The target was a lipoyl-binding domain-containing protein from Alphaproteobacteria.

Target sequence: MTPIVVPEGLWEDGEDAVLSSWLYGEGDAVAEGSVVAEVMVGKTSYEMTAPAAGSLRIAVSEEAEVAGGTVIGHIA

Starting nanobody sequence: DVQLVESGGGLVQPGGSLRLSCAASESTLRLYAMAWYRQGPGEQRELVAVILIGGYTEYADSVKGRFTISRDNAKNMVYLLMSNLRPEDTAVYYCNREGGNPWGQGTQVTVSS

Structure prediction before any mutation:
């Protein structure tokens, strides 16, 4: 299983960041580099991409707070 | 501020059982996959078990069939039931979200004949 990790340094520490949407569902096949989720900080949206091809396993629900280093899902 | 407090560790004989508990300070635990980790003497912290928000579980090969992770979202609790314990299970056990910070103090499990 390959973790999907929110990159460090995309926004300043201490800002509230929320996983705003999943673009794929639990168990969906995704390709390496596909945008699988969006994270919102204020009015800015950041795209989260799949690090490998495989099946998506969701670890963080929409509306949950996230930070750099948070594992939001896995590619199985 | 999420606070994680591990408890339930202790000294047990090989073959024994323990149930570890993890209390979270916030009621939103249900939004996250939770995991148990352990760190033995001189070792790096390793993943032991994970439970996803839908209840799916996975285990490290070394503990499959002996350990069971569970959660009670209404009580903001995560548990690790450990059975048939071996000396190599000796470690400090921690719970956390995957990739989460900060870490709690952990709870010591010692398996000694």
């Amino acid at each position: 299983m390959t973790p999907i990790v929110v990159p460090e340094g995309l926004w300043e520490d201490g800002e509230d960041a929320v996983l705003s949407s999943w673009l794929y569902g639990e168990g969906d096949a995704v390709a390496e580099g596909s945008v699988v989720a969006e994270v919102m900080v204020g009015k800015t949206s950041y795209e989260m991409t799949a690090p490998a091809a495989g099946s998506l396993r969701i670890a963080v629900s929409e509306e949950a707070e996230v930070a750099g280093g948070t594992v939001i899902g896995h590619i199985a | 501020d999420v606070q994680l407090v591990e408890s339930g560790g202790g000294l047990v004989q090989p073959g024994g059982s323990l149930r570890l508990s993890c209390a979270a300070s916030e009621s939103t635990l249900r939004l996250y996959a939770m995991a148990w980790y352990r760190q033995g003497p001189g070792e790096q912290r390793e993943l032991v078990a994970v439970i996803l928000i839908g209840g799916y579980t996975e285990y490290a090969d070394s503990v499959k069939g002996r350990f069971t992770i569970s959660r009670d979202n209404a009580k903001n609790m995560v548990y690790l039931l450990m059975s048939n314990l071996r000396p190599e299970d000796t470690a400090v056990y921690y719970c956390n979200r995957e990739g989460g910070n900060p870490w709690g103090q952990g709870t010591q499990v010692t398996v000694s004949s």

All structures and binding effects described here were predicted by computation, and none is an experimental measurement.

The first candidate, L31A in the nanobody's CDR1 (numbered sequentially along the chain), performed about as well in silico as its parent, the starting design. L31 had formed a backbone-to-backbone hydrogen bond with target S61 and rested against target S61 and A64. Alanine gave up the packing but kept the bond, which suggested that the leucine side chain added little in this setting. The parent was retained.

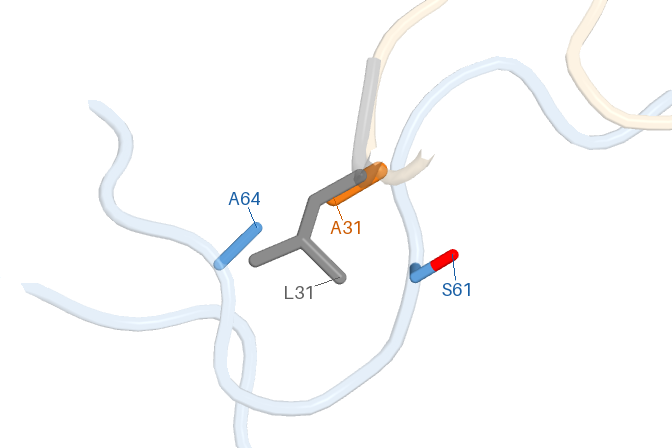
Binder mutation L31A, with the old side chain in gray, the new one in orange, and target S61 and A64 in blue. Here and below, any dashes link polar atoms that lie close in one sampled model; the description keeps to bonds found in a majority of the models.

Y32N, at the next CDR1 position, left predicted binding essentially unchanged. The tyrosine had lain against target V60 and A64 and hydrogen-bonded to the backbone of target E65, whereas the smaller asparagine only grazed target A59, V60 and A64. The contacts did not explain why this loss cost so little. The mutation was not kept.

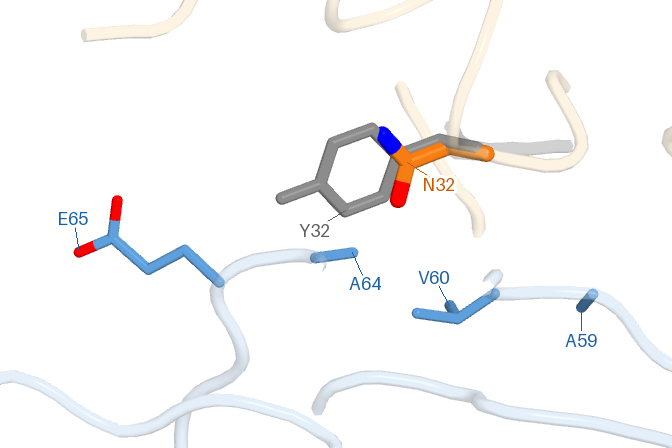
Binder mutation Y32N beside target A59, V60, A64 and E65.

G54A, in CDR2, outperformed the parent in silico. Glycine had made no lasting contact with the target, while alanine settled against target E26. Although glutamate is charged at its tip, its methylene groups offer a small nonpolar surface, and the added methyl group may have taken advantage of it. This candidate became the parent.

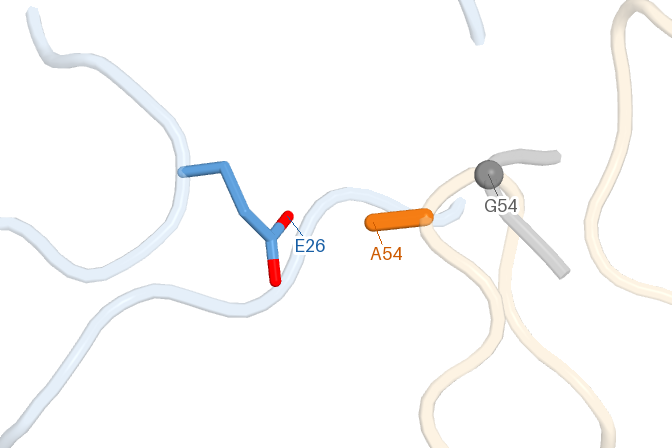
Binder mutation G54A and target E26.

With L52W+I53L, also in CDR2, predicted binding was stronger. L52 had reached only target R57, but tryptophan spread across target R57, A59 and H74. At binder position 53, leucine preserved the isoleucine's contacts with target A59, V60 and S61 and added target I58. A broad indole ring is well suited to lying against arginine and histidine, and leucine's different branching may have fitted the target strand better. Neither mutation could be credited separately from this comparison, and both were carried forward.

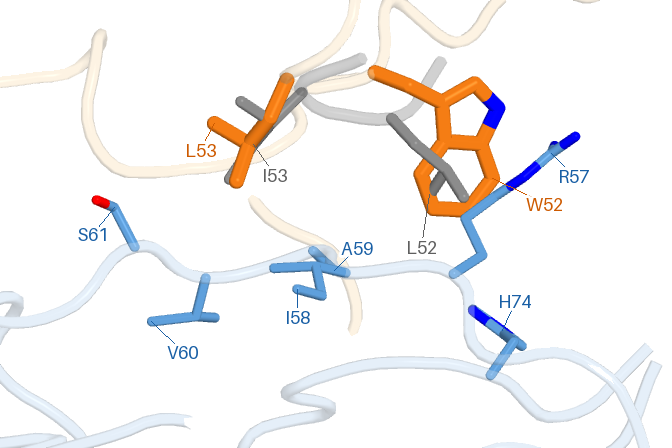
Binder mutations L52W+I53L with target R57, I58, A59, V60, S61 and H74.

Y56E+E98P, spanning CDR2 and CDR3, underperformed the parent in silico by a wide margin. Y56 had only brushed target E26 and R57. Its glutamate replacement formed a salt bridge with that arginine but also brought a negative charge close to target E26. Binder E98 had packed against target V71, shared a backbone hydrogen bond with it and hydrogen-bonded to target H74. Proline, which has no backbone amide hydrogen to donate, kept only marginal contact with the two. Charge repulsion, the lost bonds or both could have been responsible, and the pair was discarded.

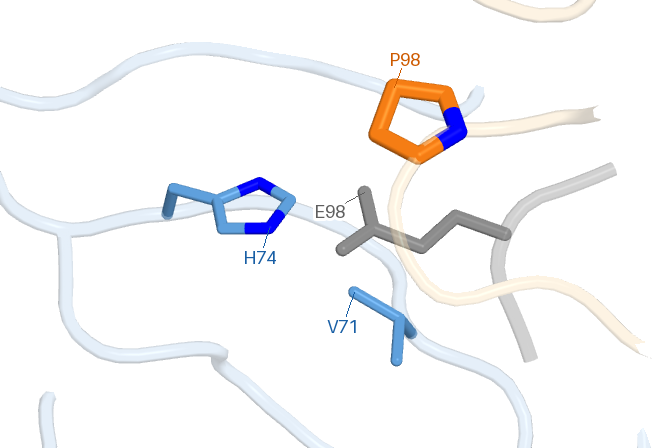
Binder mutation E98P near target V71 and H74.

L31T was expected to reduce affinity greatly. The parent's leucine had supplied packing on target S61 and A64 along with the backbone bond to S61, but the threonine variant could not be placed reliably on the target. There were thus no trustworthy new contacts to interpret. Because alanine had been tolerated here, loss of leucine's bulk alone was an unlikely explanation. The parent stood.

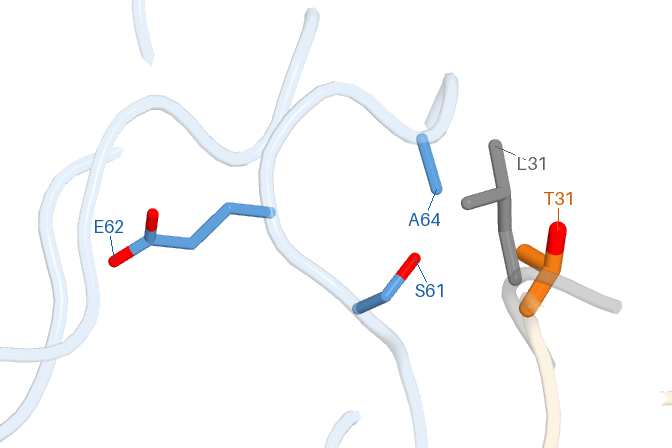
Binder mutation L31T with target S61, E62 and A64.

The CDR1 pair T28I+L31T outperformed the parent in silico. Binder position 28 had no persistent target contact before or after, and T31 kept only the backbone bond to target S61. Elsewhere, however, the interface shifted. In CDR2, the backbones of L53 and A54 gained hydrogen bonds to target E26, and L53 formed a backbone-to-backbone bond with target I58. Meanwhile binder Y32 lost its contacts with target A64 and E65, and binder E98 lost its backbone bond to target V71.

Since L31T alone had fared so poorly, I28 evidently made the difference in the threonine background, perhaps by altering how CDR1 sat and letting CDR2 engage more closely. Both mutations entered the parent.

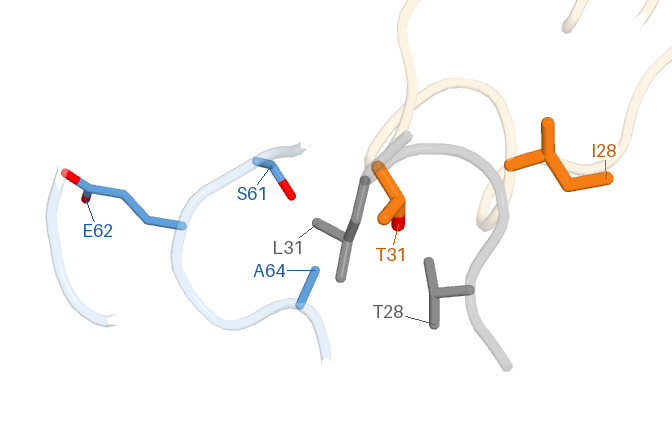
Binder mutations T28I+L31T, shown with target S61, E62 and A64.

For A33N+G55S, predicted binding was much weaker. In the parent, A33 of CDR1 had nestled against target A59 and paired with its backbone, while the backbone of G55 in CDR2 had hydrogen-bonded to target E26. The candidate yielded no dependable binding geometry. Both mutations enlarged small residues where the main chain approached the target, so crowding or a changed loop shape was plausible, though neither mutation could be singled out. Both were dropped.

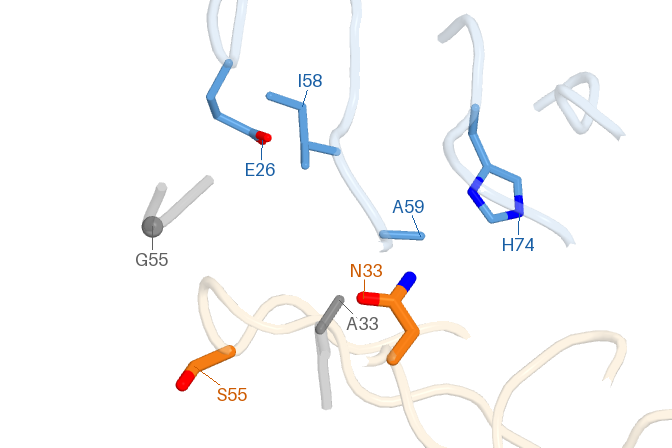
Binder mutations A33N+G55S with target E26, I58, A59 and H74.

The reversion W52L markedly underperformed the parent in silico. Tryptophan had by now been touching target M1, E26, R57, A59 and H74, and leucine failed to reach E26 and A59. Its binder neighbor L53 also lost its hydrogen bond to target E26 and both its bond and its packing with target I58. CDR1 regained contacts with target A64 and E65, apparently without compensating. This single mutation isolated the value of W52, whose large ring probably both covered the target surface and held CDR2 in position. Tryptophan stayed.

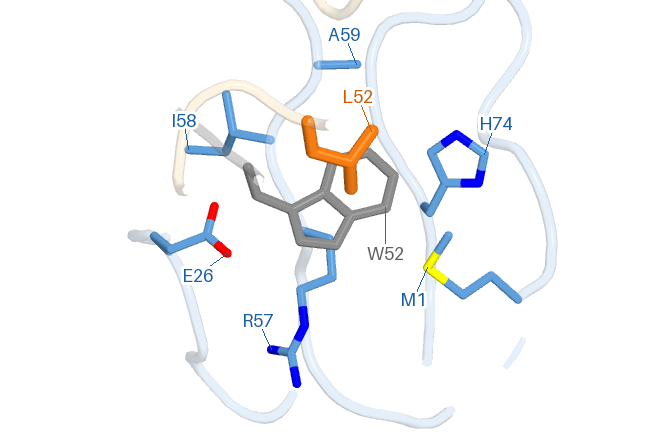
Binder mutation W52L among target M1, E26, R57, I58, A59 and H74.

Y32S+E98D was expected to reduce affinity sharply. Y32 had leaned on target V60, and E98 had contacted target V71 and H74, with a hydrogen bond to the histidine. No reliable arrangement of the complex emerged once both side chains were shortened. Aspartate preserves glutamate's charge with less reach, and serine lacks tyrosine's ring, so the pair may have removed support from CDR1 and CDR3 at once. The candidate was set aside.

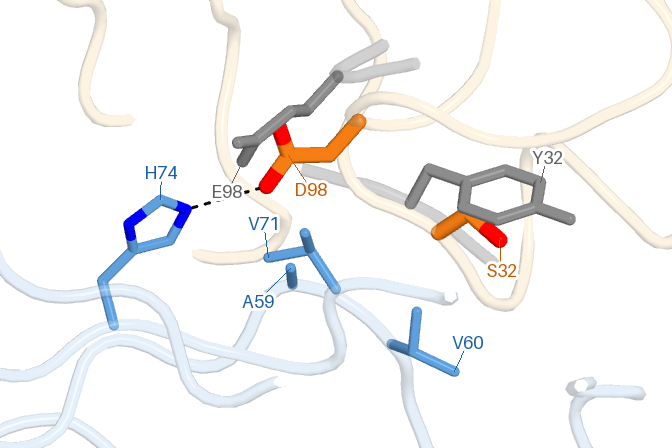
Binder mutations Y32S+E98D with target A59, V60, V71 and H74.

A54S made predicted binding far weaker. Serine still touched target E26, but the backbone hydrogen bond that alanine had made to it disappeared. Binder L53 also lost its bonds to target E26 and I58 and its packing on the latter. A serine hydroxyl can compete for nearby backbone hydrogen bonds, which may have unsettled this part of CDR2. The parent kept alanine.

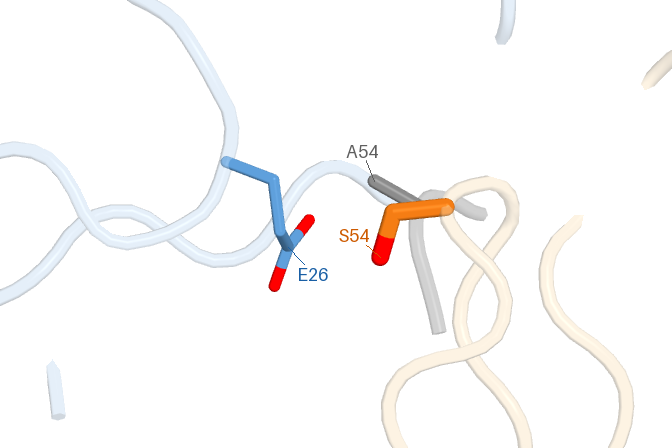
Binder mutation A54S beside target E26.

T31S, in CDR1, greatly underperformed the parent in silico. Serine made the same backbone bond to target S61 as threonine, so the differences lay elsewhere. Binder Y32 recovered its contacts with target A64 and E65, while L53 and A54 lost their hydrogen bonds to target E26 and L53 lost its bond to target I58. Removing one methyl group thus undid much of the shift seen with T28I+L31T, which suggested that position 31 influenced how CDR2 met the target. Threonine was retained.

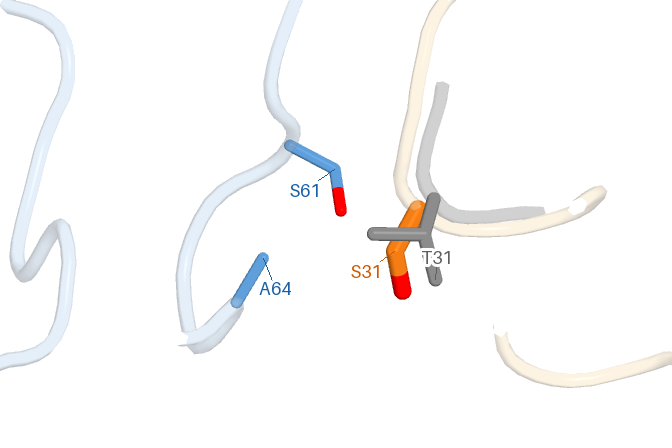
Binder mutation T31S with target S61 and A64.

A54R was expected to enhance affinity. Like alanine, arginine lay against target E26 and bonded to it through the backbone, while binder L53 gave up its packing on target A59 and V60. A positive side chain near a glutamate may have been electrostatically favorable, but no salt bridge appeared, so the contacts left the gain largely unexplained. This candidate became the parent.

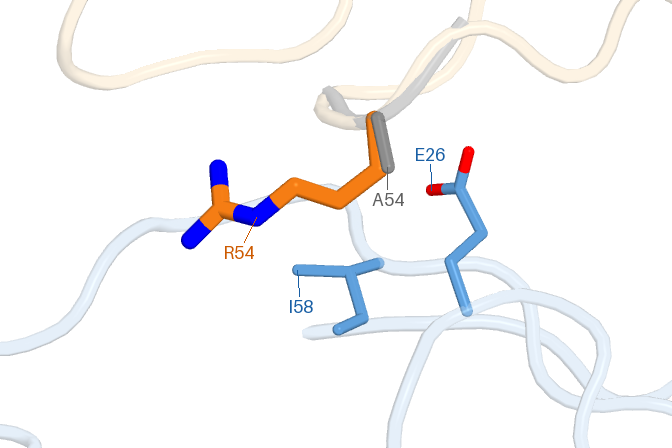
Binder mutation A54R with target E26 and I58.

With E58Q, in CDR2, predicted binding was weaker. Binder E58 had rested against target M1 and R57 and formed a salt bridge with the arginine. Glutamine kept only the contact with M1. Because the two side chains are nearly the same size, the loss pointed to the negative charge as the useful feature opposite target R57. Glutamate remained in the parent.

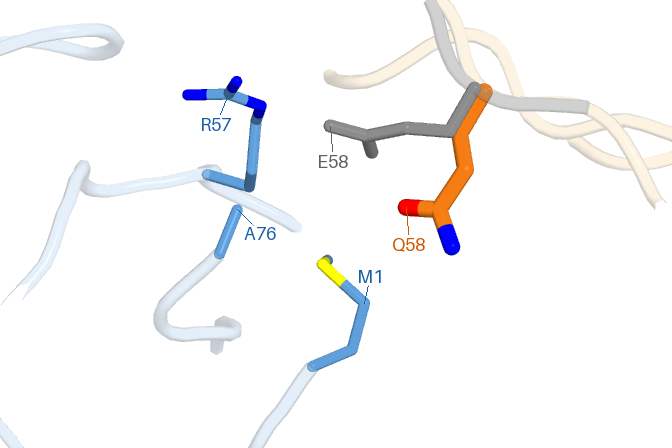
Binder mutation E58Q near target M1, R57 and A76.

Y56W+E98V underperformed the parent in silico. At binder position 56, tryptophan reproduced the tyrosine's backbone bond to target E26 and its packing against target E26, G27 and R57, so the larger ring found no new partner. In CDR3, valine touched target A59, whereas glutamate had reached target V71. The shorter, branched side chain may have been the liability, although the two mutations were not separated. Neither was kept.

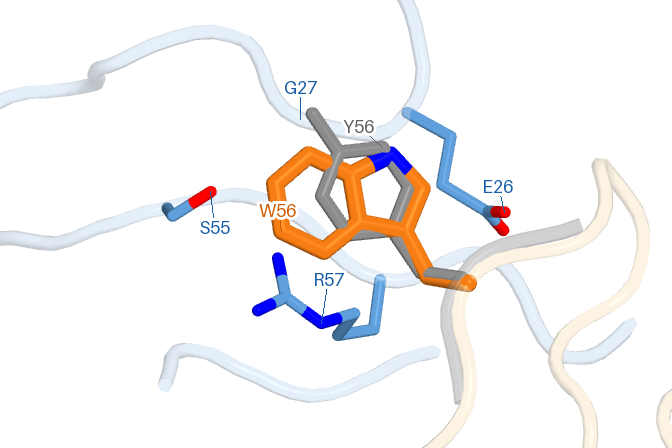
Binder mutation Y56W with target E26, G27, S55 and R57.

E98Q was expected to reduce affinity. Glutamate had lain against target V71, but glutamine lost that contact and only skimmed target H74. Length alone therefore seemed insufficient at this position. The carboxylate may have helped to orient the side chain, although it made no hydrogen bond or salt bridge with the target in this parent. The mutation was discarded.

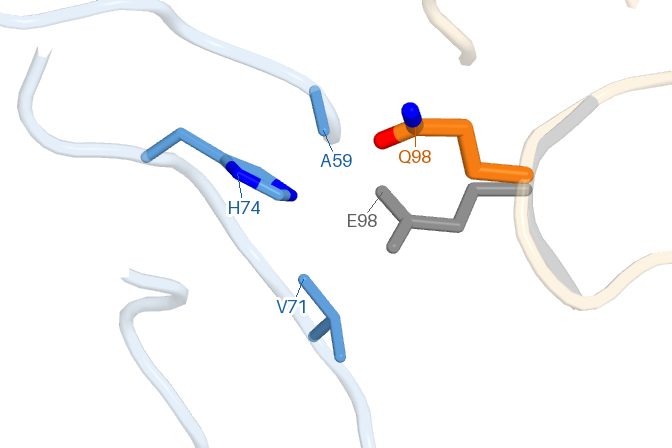
Binder mutation E98Q near target A59, V71 and H74.

T31S+R54G performed about as well as the parent in silico. Serine preserved the backbone bond to target S61, and glycine preserved the one to target E26 while giving up arginine's packing there. Binder W52 gained contact with target E26, and binder L53 lost its bond to that residue but regained target A59 and V60. The result contrasted with the heavy cost of T31S in an earlier parent. Glycine's flexibility may have let CDR2 adjust, and the effects at positions 31 and 54 appeared to depend on each other. The parent was unchanged.

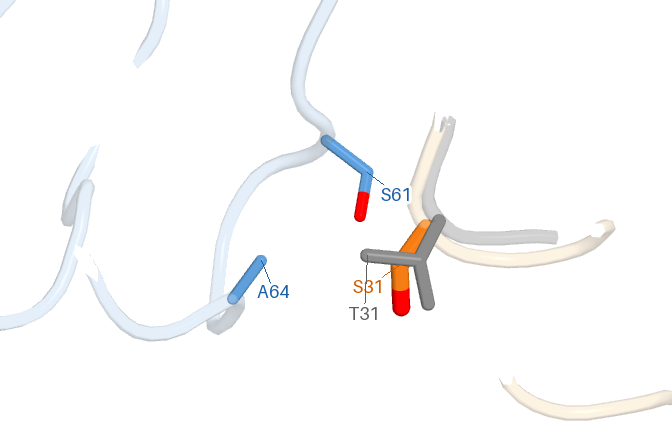
Binder mutation T31S beside target S61 and A64.

For the CDR1 pair T31Q+Y32K, predicted binding was far weaker. Glutamine maintained the backbone bond to target S61, but lysine only grazed target A59 and V60, where tyrosine had rested against V60. Binder E98 also lost its contact with target V71. A flexible, charged side chain probably suited this nonpolar patch poorly. Still, Y32N had earlier shed the same packing at little cost, so lost packing alone was an incomplete explanation, and Q31 may have contributed. Both mutations were dropped.

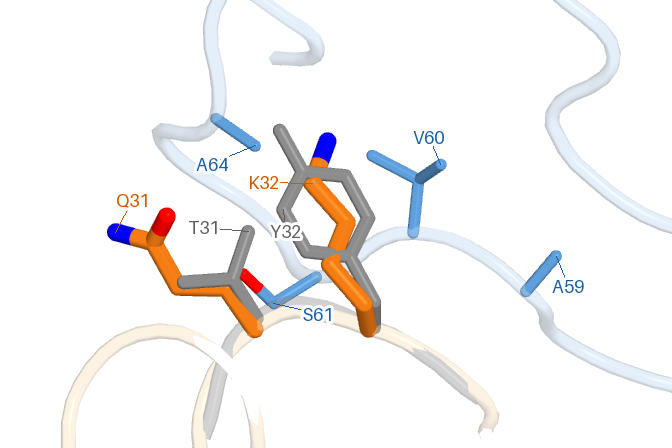
Binder mutations T31Q+Y32K with target A59, V60, S61 and A64.

The best design overall was the parent established by A54R, carrying T28I+L31T+L52W+I53L+G54R relative to the starting nanobody. Its predicted binding was far stronger than at the start, and its interface was modelled with confidence.

Final nanobody sequence: DVQLVESGGGLVQPGGSLRLSCAASESILRTYAMAWYRQGPGEQRELVAVIWLRGYTEYADSVKGRFTISRDNAKNMVYLLMSNLRPEDTAVYYCNREGGNPWGQGTQVTVSS

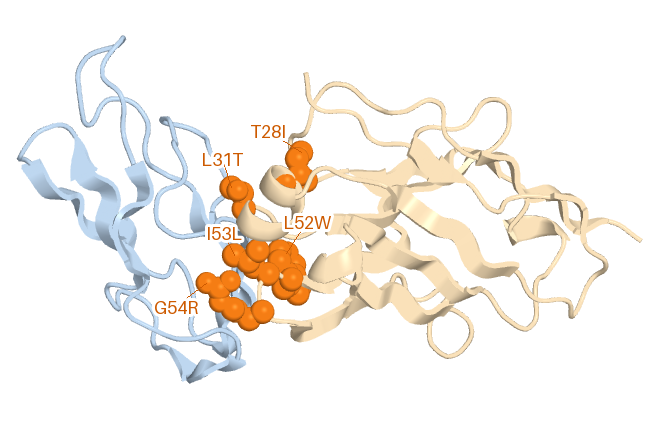
The final complex, with the target in pale blue, the binder in pale orange, and the side chains that differ from the start as orange spheres.

Against this target, the predictions favored an interface carried mainly by the binder's CDR2. Position 52 did best with a broad tryptophan ring over target M1, R57, A59 and H74, and position 58 with a negative charge opposite target R57. Between them, the backbones of binder residues 53 to 56 all hydrogen-bonded to target E26. The favored loop had leucine at 53 against target I58, arginine at 54 beside target E26, glycine at 55, and tyrosine at 56 across target E26, G27 and R57.

In CDR1, the predictions favored backbone pairing from binder T31 and the small A33 to target S61 and A59, respectively, with Y32 against target V60. Threonine at 31 was favored only alongside I28, which itself had no lasting target contact. In CDR3, glutamate at 98, resting on target V71, was preferred to the similarly sized glutamine.

The predictions argued against shrinking binder W52 to leucine, neutralizing E58 or E98, or introducing serine alone at 31 or 54. Larger residues at 33 and 55, lysine at 32, an acid at 56 and proline or shorter side chains at 98 were also suspect, though each was seen only in a pair. Several large predicted losses coincided with broken CDR2 backbone bonds to target E26 and I58, so side chains appeared to matter both for their own contacts and for how they positioned that loop.